The target is a bacterial ASCH domain-containing protein.

Target sequence: MVKIELDINGISFFINTTWKTDAVPVVGDIVIVDKESISQFDRVELRKTPSNQAFRWADEEDNAPVLEHFDFDTEMVVKKRTWKFDAEDEEMVCVLKVTFLHHEE

Starting minibinder: SKRSYSRKEIKKILIRIAELLEQRTIEGYEQAMEILDDLEKNMLDDEFEIFMEYIDVALELLEEEYEEELKRTGLIPNN

This is the structural model for those sequences.
Amino acid sequence: MVKIELDINGISFFINTTWKTDAVPVVGDIVIVDKESISQFDRVELRKTPSNQAFRWADEEDNAPVLEHFDFDTEMVVKKRTWKFDAEDEEMVCVLKVTFLHHEE
Amino acid sequence: SKRSYSRKEIKKILIRIAELLEQRTIEGYEQAMEILDDLEKNMLDDEFEIFMEYIDVALELLEEEYEEELKRTGLIPNN
Repeated sequence: MVKIELDINGISFFINTTWKTDAVPVVGDIVIVDKESISQFDRVELRKTPSNQAFRWADEEDNAPVLEHFDFDTEMVVKKRTWKFDAEDEEMVCVLKVTFLHHEE
Repeated sequence: SKRSYSRKEIKKILIRIAELLEQRTIEGYEQAMEILDDLEKNMLDDEFEIFMEYIDVALELLEEEYEEELKRTGLIPNN
């Protein structure tokens, strides 16, 4: 199994996915990132984060949680793959830089 | 003595507590409480207060997920 993290533009931390896969999405792929794709810890973080503090495309008055932008069919485009070694867990991690399909930056 | 916990440690502990609570069993609850008791003894007071805010939000999310499951299975009305 490959550990996959998401680097979502506007979010200051990498998101741990719950994905159990041997195949890693490639640049240009569209991936569905629903709430269940996001680890419980990161769901809590995204529930606590107002959208207007994270996303340039959010209205300045939009204080709904970032988590609300992750529903069962949320499409994101893979822009970059970065491999890193996690020395504490002694494993390779793939970080996918992704953007919302309909909010390209 | 009490110490500061890393973000990675906090993440792992919260995930473990959430897994135990998702069991919806007395055993899961008791194990989660043991972890929280141990954390309260070892974590800096300010950090523990913040961690408990995370637990509160995690519990809200678990309740919402459970309600959605009941709606999908037809056990409660879908509104």

Every structure and outcome here is a computed prediction, not a laboratory measurement.

The first trial is Lys11Arg, in the binder's first helix. Lys11 hydrogen-bonds to target Asn16, rests against Asn16 and Phe41, and forms a salt bridge with Asp42. Is the variant predicted to bind worse? No, about equally. Arginine makes the same contacts, while binder Tyr54 slips off target Lys48. Either long, positive side chain seems to serve here, and the starting sequence remains the working design.

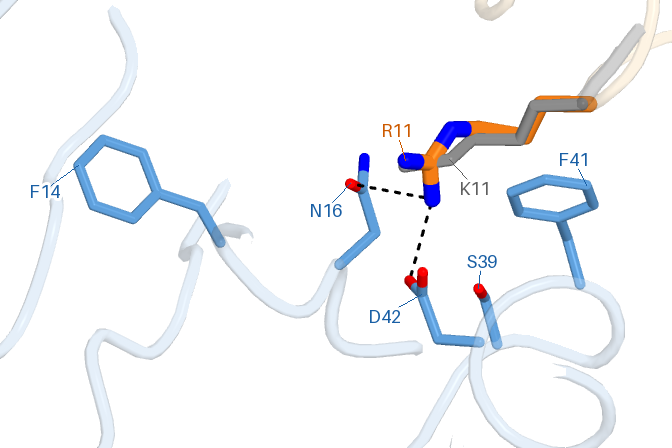
Lys11Arg, with the old side chain gray, the new one orange, and target Phe14, Asn16, Ser39, Phe41 and Asp42 blue. The close-ups each come from a single predicted structure, whose polar contacts are dashed; a bond that most other predictions lack is treated as absent in the text.

Binder Arg7 lies against target Phe41 and pairs with Glu45. Does Arg7Ile make a better, worse or equivalent binder in the prediction? A worse one. The variant has no reliable placement on the target, so its contacts are unknown. Isoleucine cannot form the salt bridge, which may explain the decline, and Arg7 is retained.

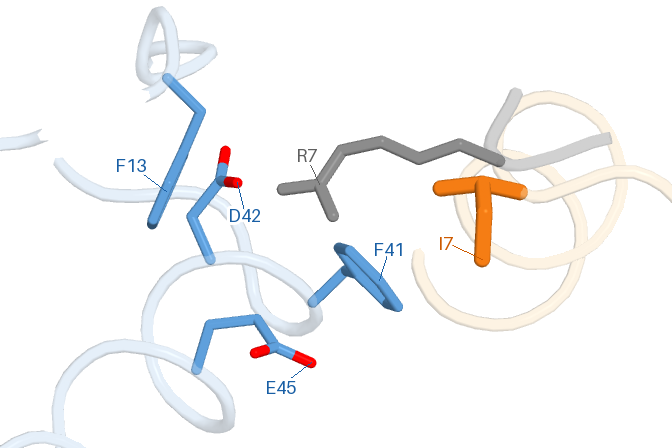
Arg7Ile beside target Phe13, Phe41, Asp42 and Glu45.

In the binder's third helix, Tyr54 touches target Phe41, Val44, Glu45 and Lys48, and hydrogen-bonds to Glu45. Which way does predicted binding move with Tyr54Arg? Downward, and the arrangement of the complex becomes uncertain. Arginine probably replaces the broad aromatic surface poorly, so tyrosine stays.

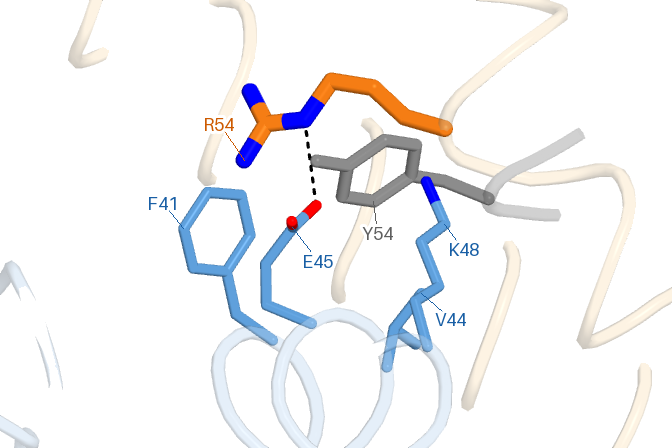
Tyr54Arg with target Phe41, Val44, Glu45 and Lys48.

Lys11Glu+Glu60Leu alters the binder lysine that meets target Asn16, Phe41 and Asp42, along with the third-helix glutamate that pairs with target Arg47. Is this variant expected to bind worse? Yes, and no dependable binding position emerges. Both substitutions remove a charge that complemented the target, and Glu11 might repel target Asp42, but their effects cannot be separated. Neither is kept.

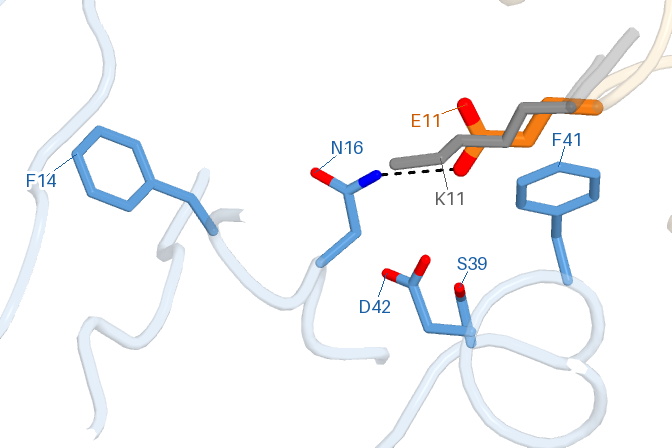
The Lys11Glu substitution near target Phe14, Asn16, Ser39, Phe41 and Asp42.

Glu53, in the binder's third helix, forms a salt bridge with target Lys48. How does Glu53Asp rate: better, worse or equivalent? Roughly equivalent, as modelled. The shorter aspartate makes no lasting contact, and binder Tyr54 also loses touch with Lys48, suggesting that these interactions contribute little. The working design is unchanged.

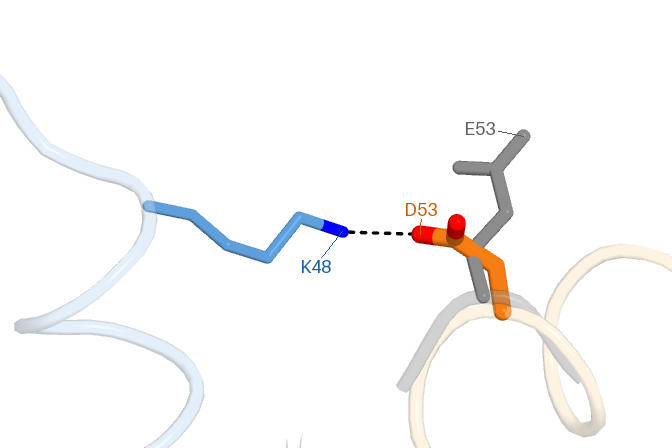
Glu53Asp and target Lys48.

Ile10, in the binder's first helix, only grazes target Phe41. Where does computed binding go with Ile10Trp? Upward. Tryptophan settles against Phe41, although binder Lys11 loses its salt bridge to target Asp42. The larger side chain probably buries enough hydrophobic surface to outweigh that loss. Trp10 joins the working design.

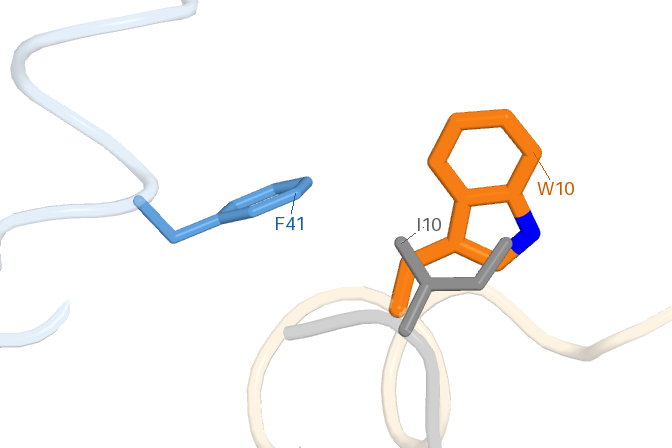
Ile10Trp next to target Phe41.

Binder Lys11 still hydrogen-bonds to target Asn16 and leans on Phe41. Is Lys11Thr predicted to weaken binding? Yes. The variant cannot be positioned with confidence, and it is set aside. Threonine may be too short to reach those partners, and it also lacks the positive charge and is less suited to a helix.

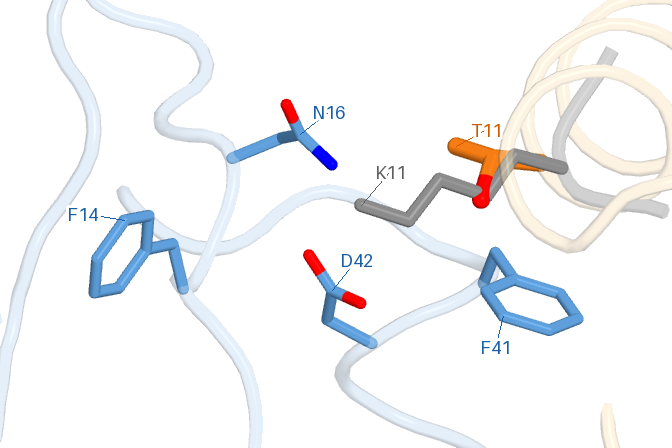
Lys11Thr among target Phe14, Asn16, Phe41 and Asp42.

Leu14, a turn further along the binder's first helix, nestles against target Gln40 and Phe41. Is Leu14Tyr better, worse or equivalent? Far worse, by prediction, with no trustworthy arrangement of the complex. A space that accommodates leucine may be too tight for a rigid ring with a polar tip. Leu14 stays.

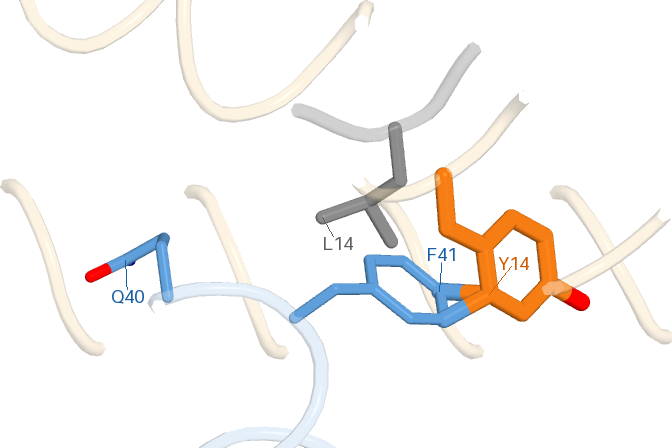
Leu14Tyr beside target Gln40 and Phe41.

Lys11Arg returns, this time alongside Trp10, where the binder's lysine touches target Asn16 and Phe41. In which direction does predicted binding move? Upward. Arginine lies against both residues, hydrogen-bonds to target Ser39 in place of Asn16, and restores the salt bridge with Asp42. This substitution was neutral earlier, so its longer reach seems to pay off once lysine no longer makes that bridge. Arg11 is carried forward.

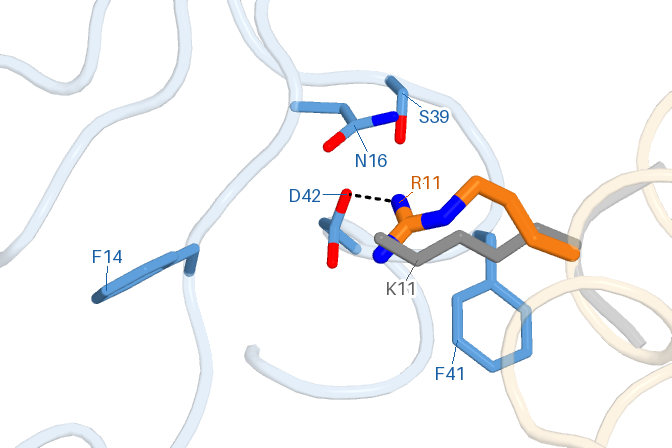
Lys11Arg with target Phe14, Asn16, Ser39, Phe41 and Asp42.

Binder Arg7 now rests on target Phe13 and Phe41 and pairs with Asp42 and Glu45, while binder Glu60 pairs with target Arg47. Is Arg7Lys+Glu60Gly expected to bind worse? Yes. Lys7 keeps only the Phe41 contact, Gly60 has no steady partner, and binder Trp10 comes away from Phe41. The lost salt bridges may be responsible, and glycine could loosen the helix, but neither substitution can be blamed individually. Both are dropped.

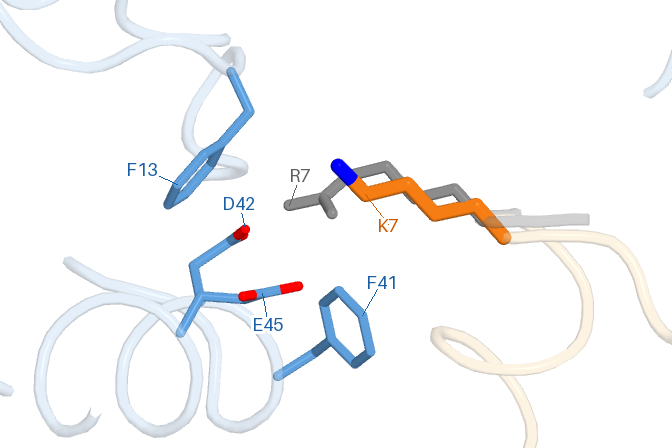
The Arg7Lys substitution near target Phe13, Phe41, Asp42 and Glu45.

Lys12, in the binder's first helix, forms a salt bridge with Asp89 in a target loop. Does Lys12Glu come out better, worse or equivalent? Worse, as computed. Glutamate puts a negative charge close to Asp89, and binder Lys8 loses its bridge to target Glu88. Repulsion from this acidic loop is the likely cause, and the working design keeps Lys12.

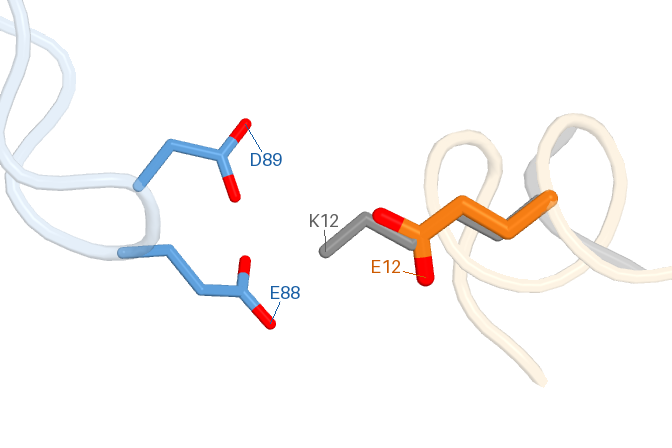
Lys12Glu facing target Glu88 and Asp89.

Lys8Arg+Arg11Thr changes two binder residues. Lys8 pairs with target Asp86, Glu88 and Asp89, and Arg11 engages target Asn16, Ser39, Phe41 and Asp42. Which way does modelled binding go? Sharply downward, leaving the binder without a reliable placement. Threonine at position 11 was already unfavorable alone, making it a plausible contributor, but the effect of Arg8 is unknown. Neither is adopted.

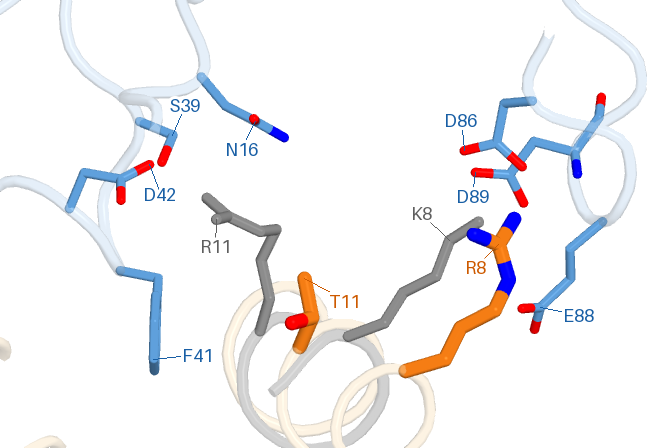
Lys8Arg+Arg11Thr laid onto the earlier design's pose, with target Asn16, Ser39, Phe41, Asp42, Asp86, Glu88 and Asp89.

Ala58, in the binder's third helix, just brushes target Gln40 and Val44. Is Ala58Arg predicted to bind worse? Yes. Arginine makes fuller contact with both but brings its positive charge near target Arg43. The repulsion probably outweighs the added packing, and the variant is set aside.

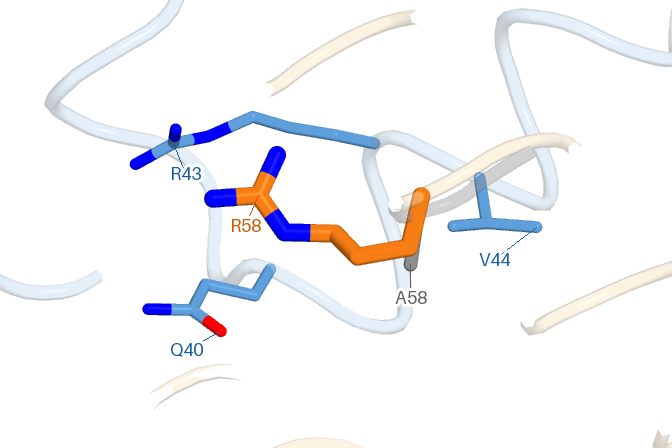
Ala58Arg among target Gln40, Arg43 and Val44.

Ala58Leu replaces the same alanine, with its faint contact to target Gln40 and Val44. Better, worse or equivalent? Better, in the prediction. Leucine fits against both residues. Elsewhere, binder Ile15 gains contact with target Phe41, while binder Leu14 loses target Gln40. Leucine seems to fill the gap without arginine's charge penalty, and it enters the working design.

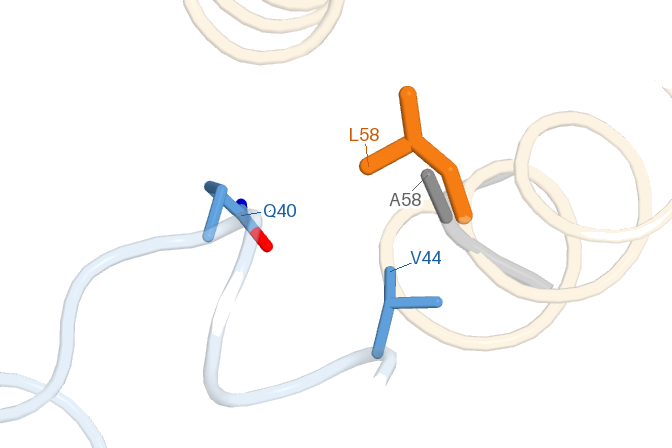
Ala58Leu beside target Gln40 and Val44.

Binder Lys12 pairs with target Asp89. Where does expected binding move with Lys12Arg? Hardly anywhere. Arginine pairs with target Glu88 instead, and binder Glu53 gains a salt bridge to target Lys48. Together with the glutamate trial, this suggests that positive charge matters more here than the exact partner. Lys12 remains.

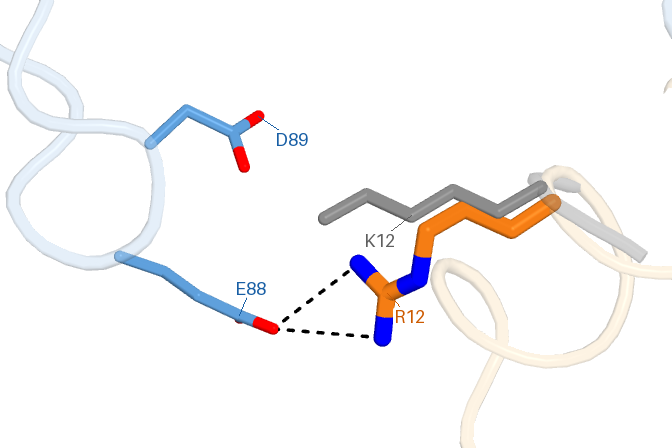
Lys12Arg facing target Glu88 and Asp89.

In the binder's first helix, Ile15 touches target Phe41 and Glu22 hydrogen-bonds to target Gln40. Is Ile15Leu+Glu22Lys predicted to bind worse? No, better. Leu15 reaches both Gln40 and Phe41, Lys22 keeps a hydrogen bond to Gln40, and binder Arg7 picks up a salt bridge to target Asp42. Leucine's shape may fit more snugly, and lysine may suit the acidic target, but the trial does not isolate either. Both are carried forward.

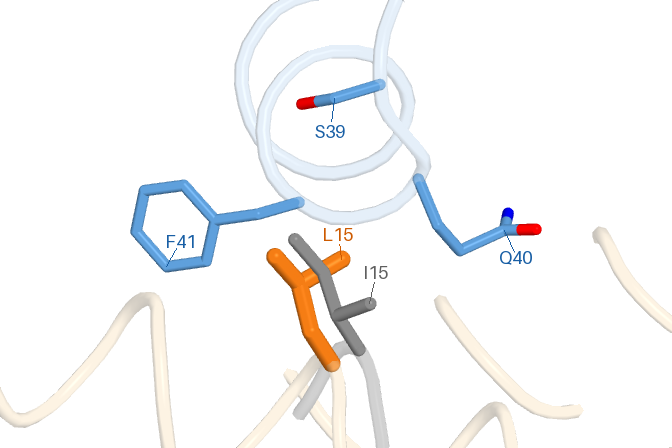
The Ile15Leu substitution near target Ser39, Gln40 and Phe41.

Glu65, in the binder's third helix, hydrogen-bonds to target Gln40 and pairs with Arg43. Is Glu65Asp better, worse or equivalent? About equivalent, as modelled. Aspartate keeps the salt bridge but loses the hydrogen bond, while binder Leu14 regains contact with Gln40. Preserving the negative charge appears to be enough, and Glu65 stays.

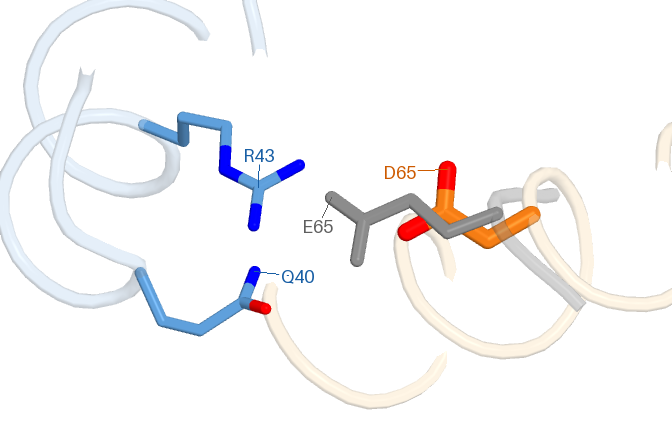
Glu65Asp with target Gln40 and Arg43.

The best design overall carries Ile10Trp+Lys11Arg+Ile15Leu+Glu22Lys+Ala58Leu. It is predicted to bind far better than the starting sequence, with a confidently modelled interface.

Final sequence: SKRSYSRKEWRKILLRIAELLKQRTIEGYEQAMEILDDLEKNMLDDEFEIFMEYIDVLLELLEEEYEEELKRTGLIPNN

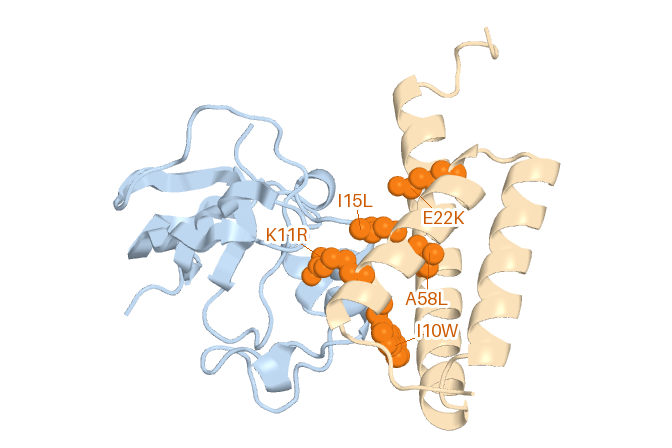
The whole final complex, with the target pale blue, the binder pale orange, and the side chains that differ from the start as orange spheres.

The predictions favor a binder that covers target Gln40, Phe41 and Val44 with well-fitted hydrophobic side chains. The binder's first helix supplies a large aromatic ring at position 10 and leucines at 14 and 15, although Leu15 was tested only together with Lys22. Its third helix supplies Tyr54 and Leu58, beside Val57 and Leu61, which were never varied.

Around that patch, the predictions favor complementary charges. Binder Arg7 and Arg11 reach target Asp42, with Arg7 also meeting Glu45, and positive residues at binder positions 8 and 12 face target Asp86, Glu88 and Asp89. Acidic residues at binder positions 60, 64 and 65 meet target Arg47 and Arg43, and positions 53 and 65 tolerate the shorter aspartate. The binder substitutions to avoid are those that put like charges together (Glu12, Arg58), replace a long positive side chain with a short branched one (Ile7, Thr11), trade the ring at 54 for arginine, or place tyrosine at 14.